# Mutating a minibinder against a Natrinema glutaminyl transferase

The target is the Natrinema glutaminyl transferase (lysine biosynthesis regulator/ribosomal protein S6 modification enzyme), possibly a single domain of it.

Target sequence: MTAPAKPVVGRLETVAVSGTDTTETVIAKADTGADRTTIDETLLERIGSTGAIDDVTVRSGGSAESRDIVAISVDVRSVDRGPRVVLADVDDRQPYTGEVLLGSDLLDGFYVDCELQNTTVNAD

Starting binder sequence: MTEEDEEKLMRLSYFFMMAVYLLLEKRLKEPDFDDESLEKFMRKALKSYIKQVENFLKEVAKR

A model of the two together, with the target as the first chain:
Amino acid sequence: MTAPAKPVVGRLETVAVSGTDTTETVIAKADTGADRTTIDETLLERIGSTGAIDDVTVRSGGSAESRDIVAISVDVRSVDRGPRVVLADVDDRQPYTGEVLLGSDLLDGFYVDCELQNTTVNAD
Amino acid sequence: MTEEDEEKLMRLSYFFMMAVYLLLEKRLKEPDFDDESLEKFMRKALKSYIKQVENFLKEVAKR
């Protein structure tokens, strides 16, 4: 008997992201090189924040900055695993693709297909 | 109290419970996350939750 296969997620995914106030459906980018899922600070304001429940120091370009860690719920719409609460760091993602970056904390248990983009499969 | 108020209160409470759960899970899984850090961040989560509930109750009382 074969074990169940891990679900596959694309490089880009449609996700439902929930906070304390509401849920929004947005595009997320899968990043196996990131340890933590990241949420755009403006998206977080729209869905409602728990407030910082942790912080982390991030070093970049010879400087260090502190990022808040918040709890959010993320549901990857292309797979039937249901929503999952993660501890995400907060950053400005406006310059980047995807208002959510899916890190290894959320990608554990999935394969990532770099050629797959599930940005229209859940547009119902 | 309206259905929207009930839903908001339940949502606030759900996220607090999940934040506590995730902090406890982190304590169990990560050797460098010690008891002092756990207490610090659980207190932050509780403070934030209390403030959110207080604000919610004030808004309901205004109506």

All structures and effects on binding described here are computed predictions, and none has been measured.

## A61E

A61E, in binder helix 2, leaves predicted binding about the same as for the starting design. Neither sequence is placed reliably on the target, so the added negative charge cannot be tied to any contact. The starting design remains the current lead.

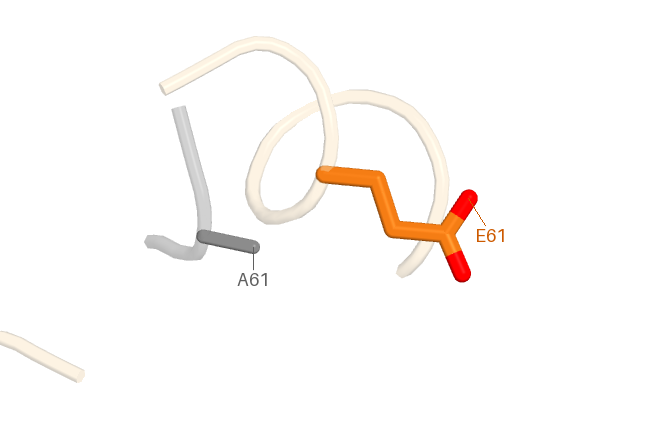
A61E, with no target residue near enough to draw; close-ups show the old side chain in gray, the new one in orange and target residues in blue. Only one of the repeated predictions is pictured each time, with dashes for its possible hydrogen bonds; the description keeps to bonds found in a majority of the models.

## L12Y and F15P

Together, L12Y and F15P in helix 1 are predicted to weaken binding. The docking stays uncertain. Proline lacks the backbone NH that a helix needs for hydrogen bonding and may distort helix 1, but its effect cannot be separated from that of the tyrosine.

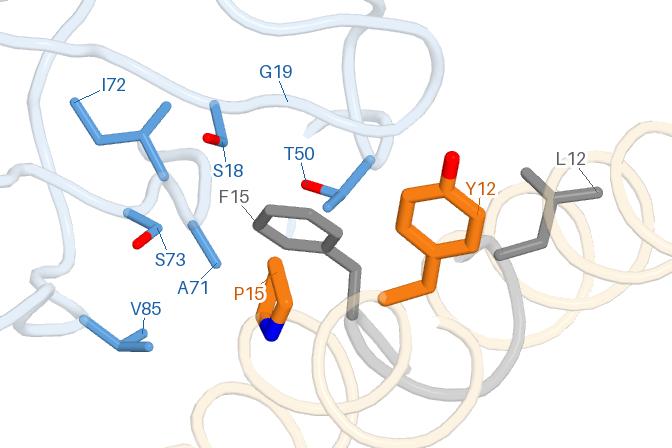
L12Y and F15P, with target S18, G19, T50, A71, I72, S73 and V85.

## S48D

Predicted binding is weaker with S48D in helix 2. Aspartate adds a negative charge and is generally unfavorable within a helix, but without a dependable model of the complex the cause remains open.

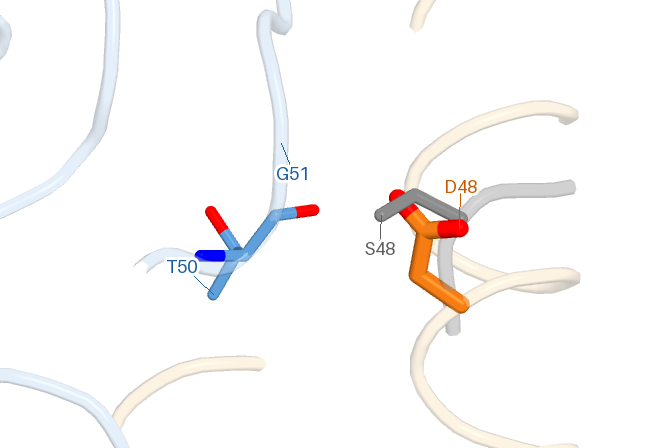
S48D beside target T50 and G51.

## F15L

F15L makes little difference to predicted binding. Leucine keeps this helix 1 position nonpolar while removing the aromatic ring. The binder still has no settled location on the target, and the mutation is not kept.

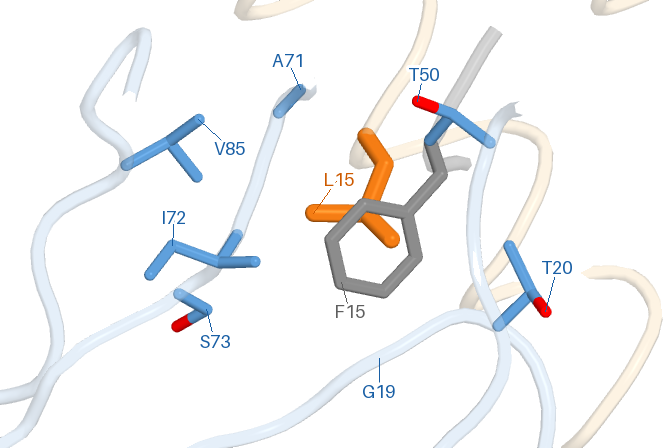
F15L, with target G19, T20, T50, A71, I72, S73 and V85.

## R11Y and K44P

The mutant combining R11Y in helix 1 with K44P in helix 2 is predicted to bind worse. It loses positive charge from both helices and gains a potentially helix-breaking proline. Either could matter, and the uncertain docking offers no contacts to distinguish them.

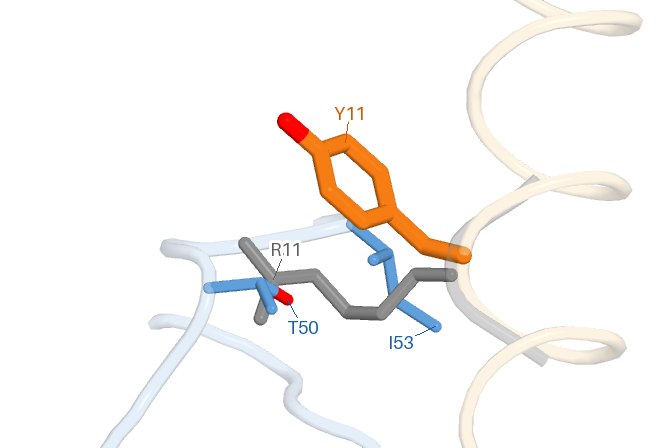
R11Y near target T50 and I53, with the old binder overlaid on the new pose.

## F15H

F15H is predicted to diminish binding. No reliable interface emerges, but histidine is more polar than phenylalanine or leucine, so the result may reflect a preference for a nonpolar side chain at this helix 1 position.

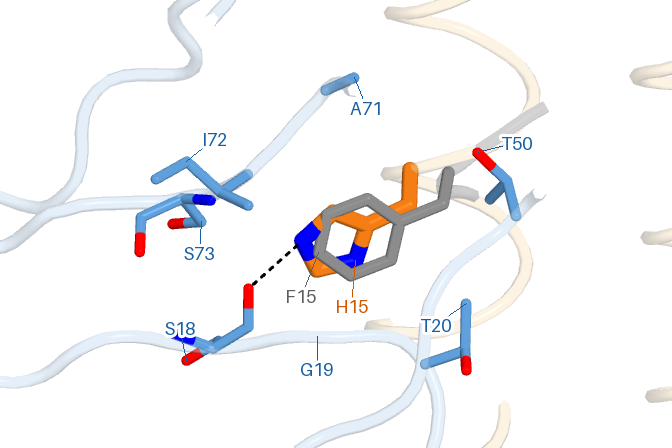
F15H, with target S18, G19, T20, T50, A71, I72 and S73.

## F15M

With F15M, predicted binding is essentially unchanged. Methionine, like leucine, is sizable and nonpolar, which fits the same tentative preference. The binder's placement is still unresolved, and the starting design stays the current lead.

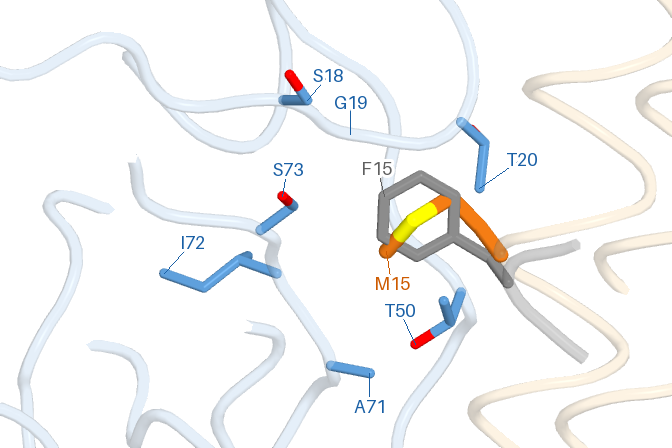
F15M, with target S18, G19, T20, T50, A71, I72 and S73.

## L23R

L23R in helix 1 is predicted to strengthen binding greatly. Where the leucine version has no trustworthy docking, binder R23 forms a salt bridge with target D54 and rests against target L87, both in strands. Arginine probably suits this spot because its hydrocarbon stem can cover a nonpolar residue while its charged tip reaches an acid. This mutant becomes the current lead.

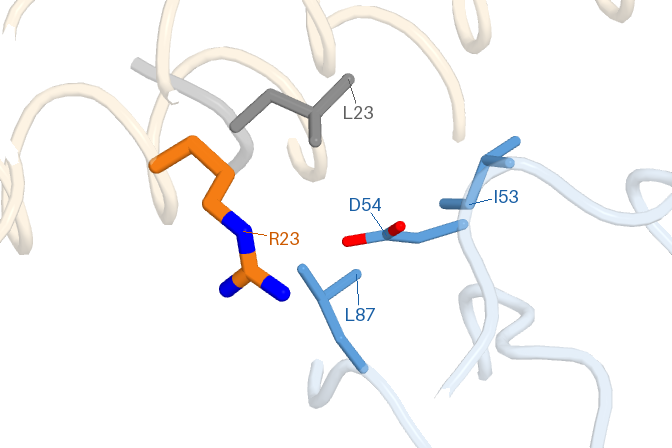
L23R, with target I53, D54 and L87.

## K26E

Predicted binding is stronger with K26E, also in helix 1. Binder K26 has no consistent partner, whereas E26 forms a salt bridge with R36 in a target loop. The charge reversal plausibly helps by placing an acid opposite a basic residue.

Other contacts shift too. Binder F16 and A19 now meet target I53, and binder L12 moves from target T20 to T50. Binder F15 leaves T50, and binder R11 loses its hydrogen bond to the target T22 backbone. K26E joins L23R in the current lead.

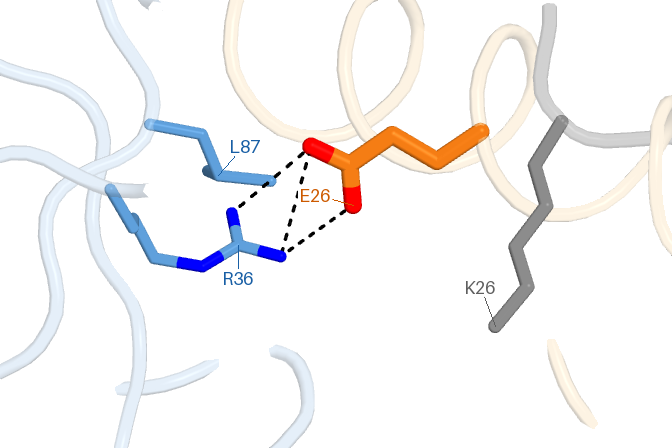
K26E near target R36 and L87, with the old binder overlaid on the new pose.

## L22R

The L22R mutant is predicted to bind worse than the current lead. In helix 1, binder L22 lies across the nonpolar target strand residues V85, V86 and L87. Arginine keeps the L87 contact and hydrogen-bonds to the V85 backbone, but no longer covers the valines. The hydrogen bond apparently does not repay the lost hydrophobic contact.

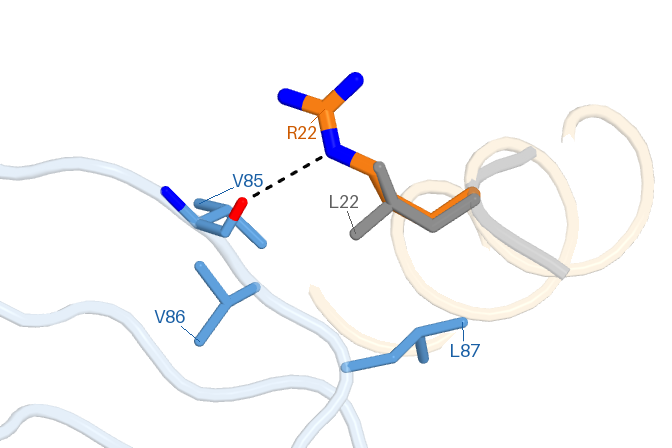
L22R against target V85, V86 and L87.

## F15S and K44V

F15S and K44V together are predicted to diminish binding. In the current lead, binder F15 sits against target S18, G19, T20, A71, I72 and S73, and binder K44 in helix 2 forms a salt bridge with target D54.

The mutant docks differently: S15 touches target R84 and hydrogen-bonds to the V85 backbone, while V44 meets target I53. Losing the ring, the salt bridge or both could account for the result.

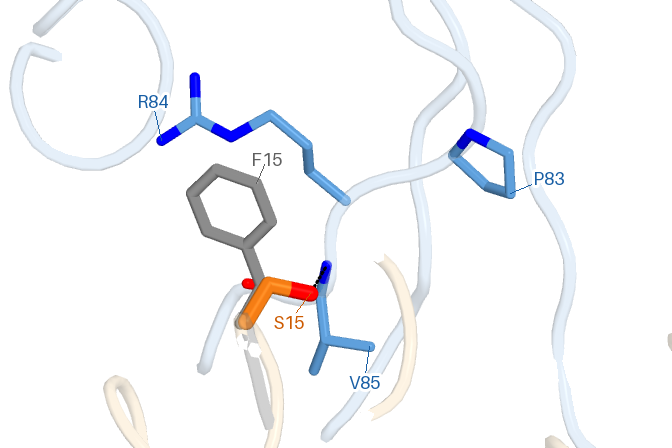
F15S near target P83, R84 and V85, with the old binder overlaid on the new pose.

## L22E

L22E is predicted to weaken binding. Of the leucine's target partners V85, V86 and L87, glutamate retains only L87. Since both charge signs fare worse at binder position 22, the likely requirement is a hydrophobic side chain that covers this strand.

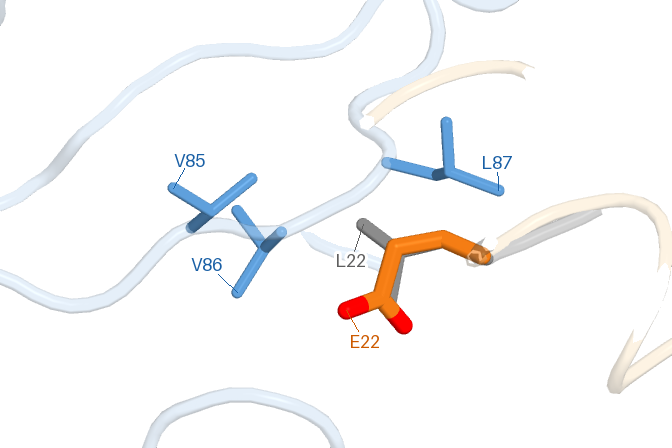
L22E against target V85, V86 and L87.

## R23L and Q52E

Predicted binding is much weaker with R23L and Q52E. Binder R23 lies along target I53, D54, I69 and L87 and forms a salt bridge with D54. Leucine contacts I53, V56 and L87 but cannot pair with the acid. In helix 2, binder Q52 touches target T50 and hydrogen-bonds to its backbone, whereas E52 only grazes T50 and G51.

Binder F41 and A45 also leave target I53, although binder R11 regains its bond to the target T22 backbone. The earlier L23R result points to the lost arginine, but Q52E may contribute.

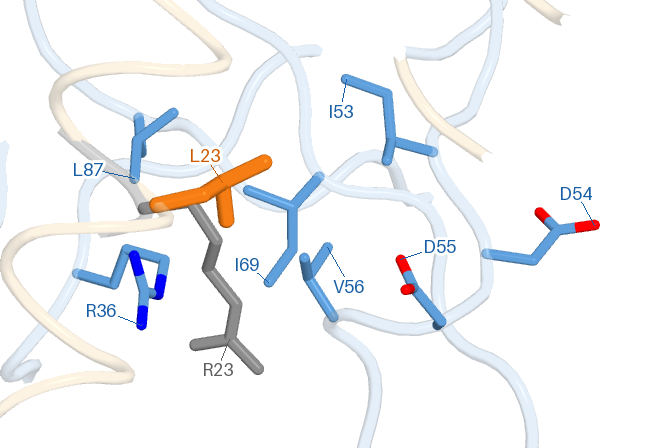
R23L, with target R36, I53, D54, D55, V56, I69 and L87.

## A19G

A19G in helix 1 is predicted to boost binding. Binder A19 rests on target I53, while glycine only brushes I53, A71 and L87. Elsewhere, binder L12 gains contact with target T20 and binder Y49 with target T50, while binder F16 leaves I53.

Glycine usually destabilizes helices, but removing the methyl group may let this one settle more comfortably against the target strands. The mutation is carried into the current lead.

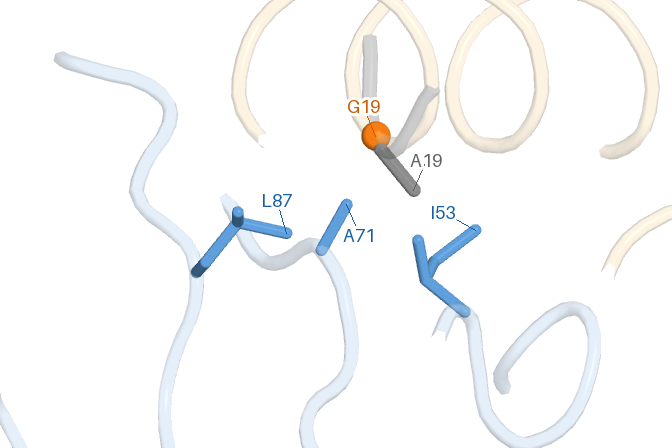
A19G facing target I53, A71 and L87.

## F15T

The F15T mutant is predicted to bind worse. Binder F15 spans target S18, G19, T20, A71, I72 and S73, whereas threonine reaches only T50 and A71. Binder K8 loses target T20 and its salt bridge with target D21, and binder R11 loses its hydrogen bond to the T20 backbone.

New links, from binder F16, K44 and Q52 to target I53, D54 and G51 respectively, do not appear to compensate. A large nonpolar residue here probably helps hold helix 1 against the T20 loop.

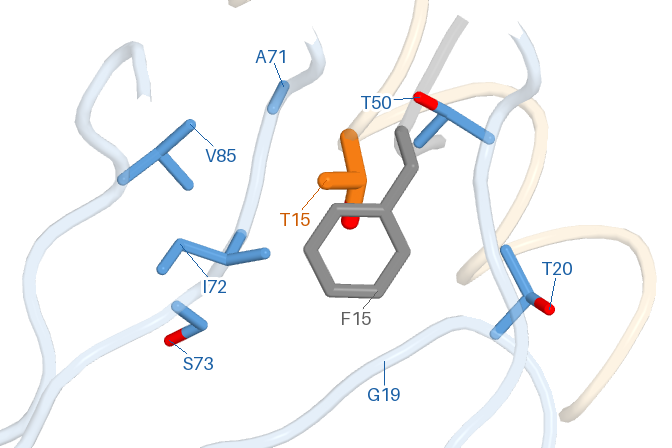
F15T, with target G19, T20, T50, A71, I72, S73 and V85.

## F15Y and R23T

Combining F15Y with R23T gives weaker predicted binding. Tyrosine keeps the phenylalanine's contacts with target S18, G19, T20 and S73, but trades A71 and I72 for V85. Threonine touches only target D54, without the arginine's salt bridge or nonpolar contacts.

Binder K8 loses target T20 and D21, and binder Y14 leaves target V85, while binder F16 and Q52 gain target I53 and G51, respectively. Both mutated sites change partners, so neither can be held solely responsible.

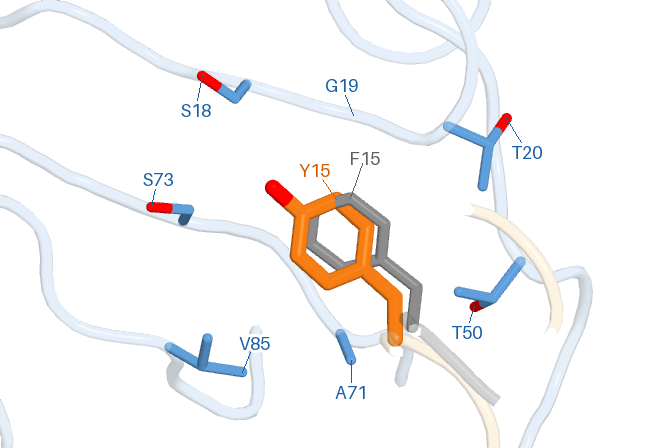
F15Y, with target S18, G19, T20, T50, A71, S73 and V85.

## R23H

R23H is predicted to weaken binding sharply. Histidine still touches target D54, I69 and L87, but loses I53 and replaces the D54 salt bridge with a hydrogen bond. Binder R27 also loses its salt bridge to D54, and binder K8 and L12 leave target T20.

Histidine is shorter and mostly uncharged, suggesting that arginine's reach and charge matter enough to outweigh its proximity to the similarly charged target R36.

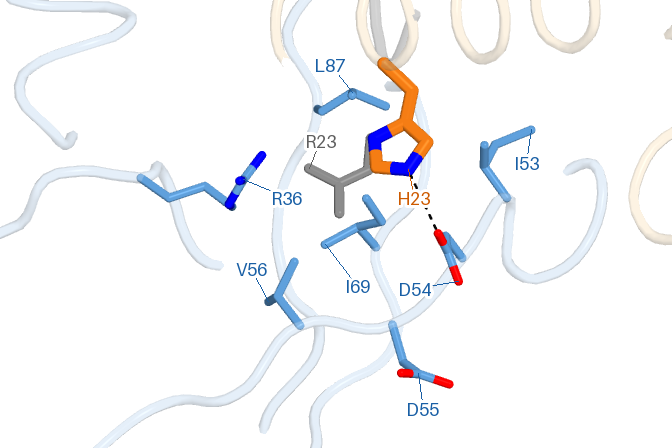
R23H, with target R36, I53, D54, D55, V56, I69 and L87.

## F41R

F41R in helix 2 is predicted to diminish binding. Binder F41 lies against target I53 and D54; arginine gives up I53 and forms a salt bridge with D54. Meanwhile, the salt bridges from binder R27 to target D54 and from binder K44 to target D55 disappear.

Binder M42 picks up I53 and binder Q52 hydrogen-bonds to the target T50 backbone, while binder L12 leaves T50. The new arginine seems to displace existing charge pairs while sacrificing a useful aromatic contact.

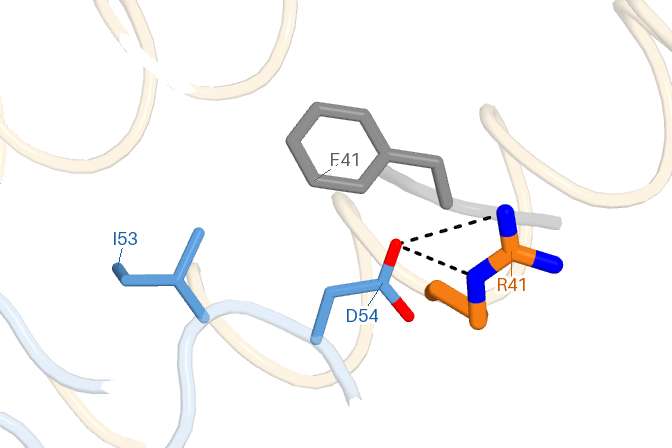
F41R beside target I53 and D54.

## S13G and S48N

Predicted binding is stronger with S13G in helix 1 and S48N in helix 2. Neither serine nor glycine at binder position 13 touches the target consistently. Binder N48, like S48, rests against target G51 and hydrogen-bonds to the A52 backbone in the same loop.

Binder K44 gains a salt bridge with target D68, and binder L12 leaves target T50. That salt bridge may help, but the mutated residues' own contacts do not explain the gain, and neither mutation is tested alone. Both are kept.

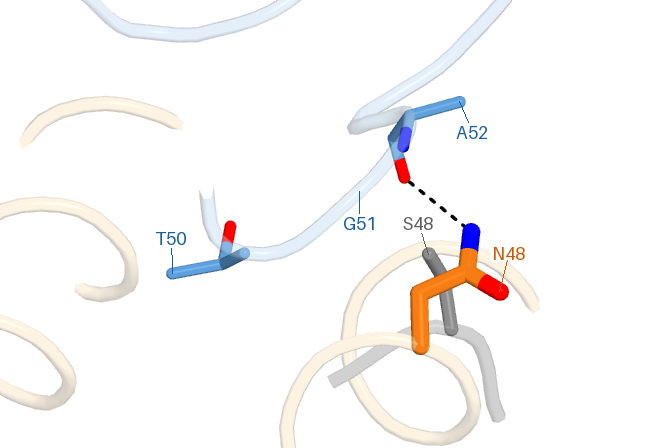
S48N beside target T50, G51 and A52.

## The final design

The best design overall carries S13G, A19G, L23R, K26E and S48N. It is predicted to bind far better than the starting design, with a confidently modelled interface.

Final binder sequence: MTEEDEEKLMRLGYFFMMGVYLRLEERLKEPDFDDESLEKFMRKALKNYIKQVENFLKEVAKR

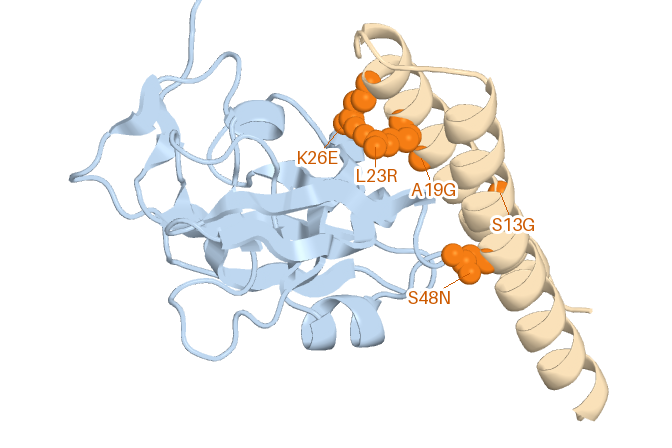
The final complex, with the target in pale blue, the binder in pale orange and side chains that differ from the start as orange spheres.

## What the target wants from a binder

The predictions favor hydrophobic coverage of the target's strands, bordered by matched charges. The clearest preference is for arginine at binder position 23, pairing with target D54 and lying along I53, I69 and L87. Position 26 favors an acid facing target R36. In the final model, binder K44 also pairs with target D55 and D68, and binder K8 with target D21.

For the nonpolar contacts, the predictions favor a large hydrophobic residue at binder position 15, against target G19, T20 and A71 to S73. Phenylalanine fills this role, while leucine and methionine match it only in a poorly defined complex. Binder L22 covers target V85 to L87, with binder Y14 and M18 also on V85, and binder F41 and A45 cover target I53. Position 19 favors glycine over alanine. Neutral polar residues at binder positions 48 and 52 accompany the target loop from T50 to A52, though the evidence for them is less direct.

The predictions argue against small or polar residues at binder position 15, either charge at 22, replacing R23, and arginine at 41. Both proline-containing mutants also fare worse, although each carries a second mutation. At this site, a new hydrogen bond or salt bridge appears most useful when it preserves the existing hydrophobic contacts.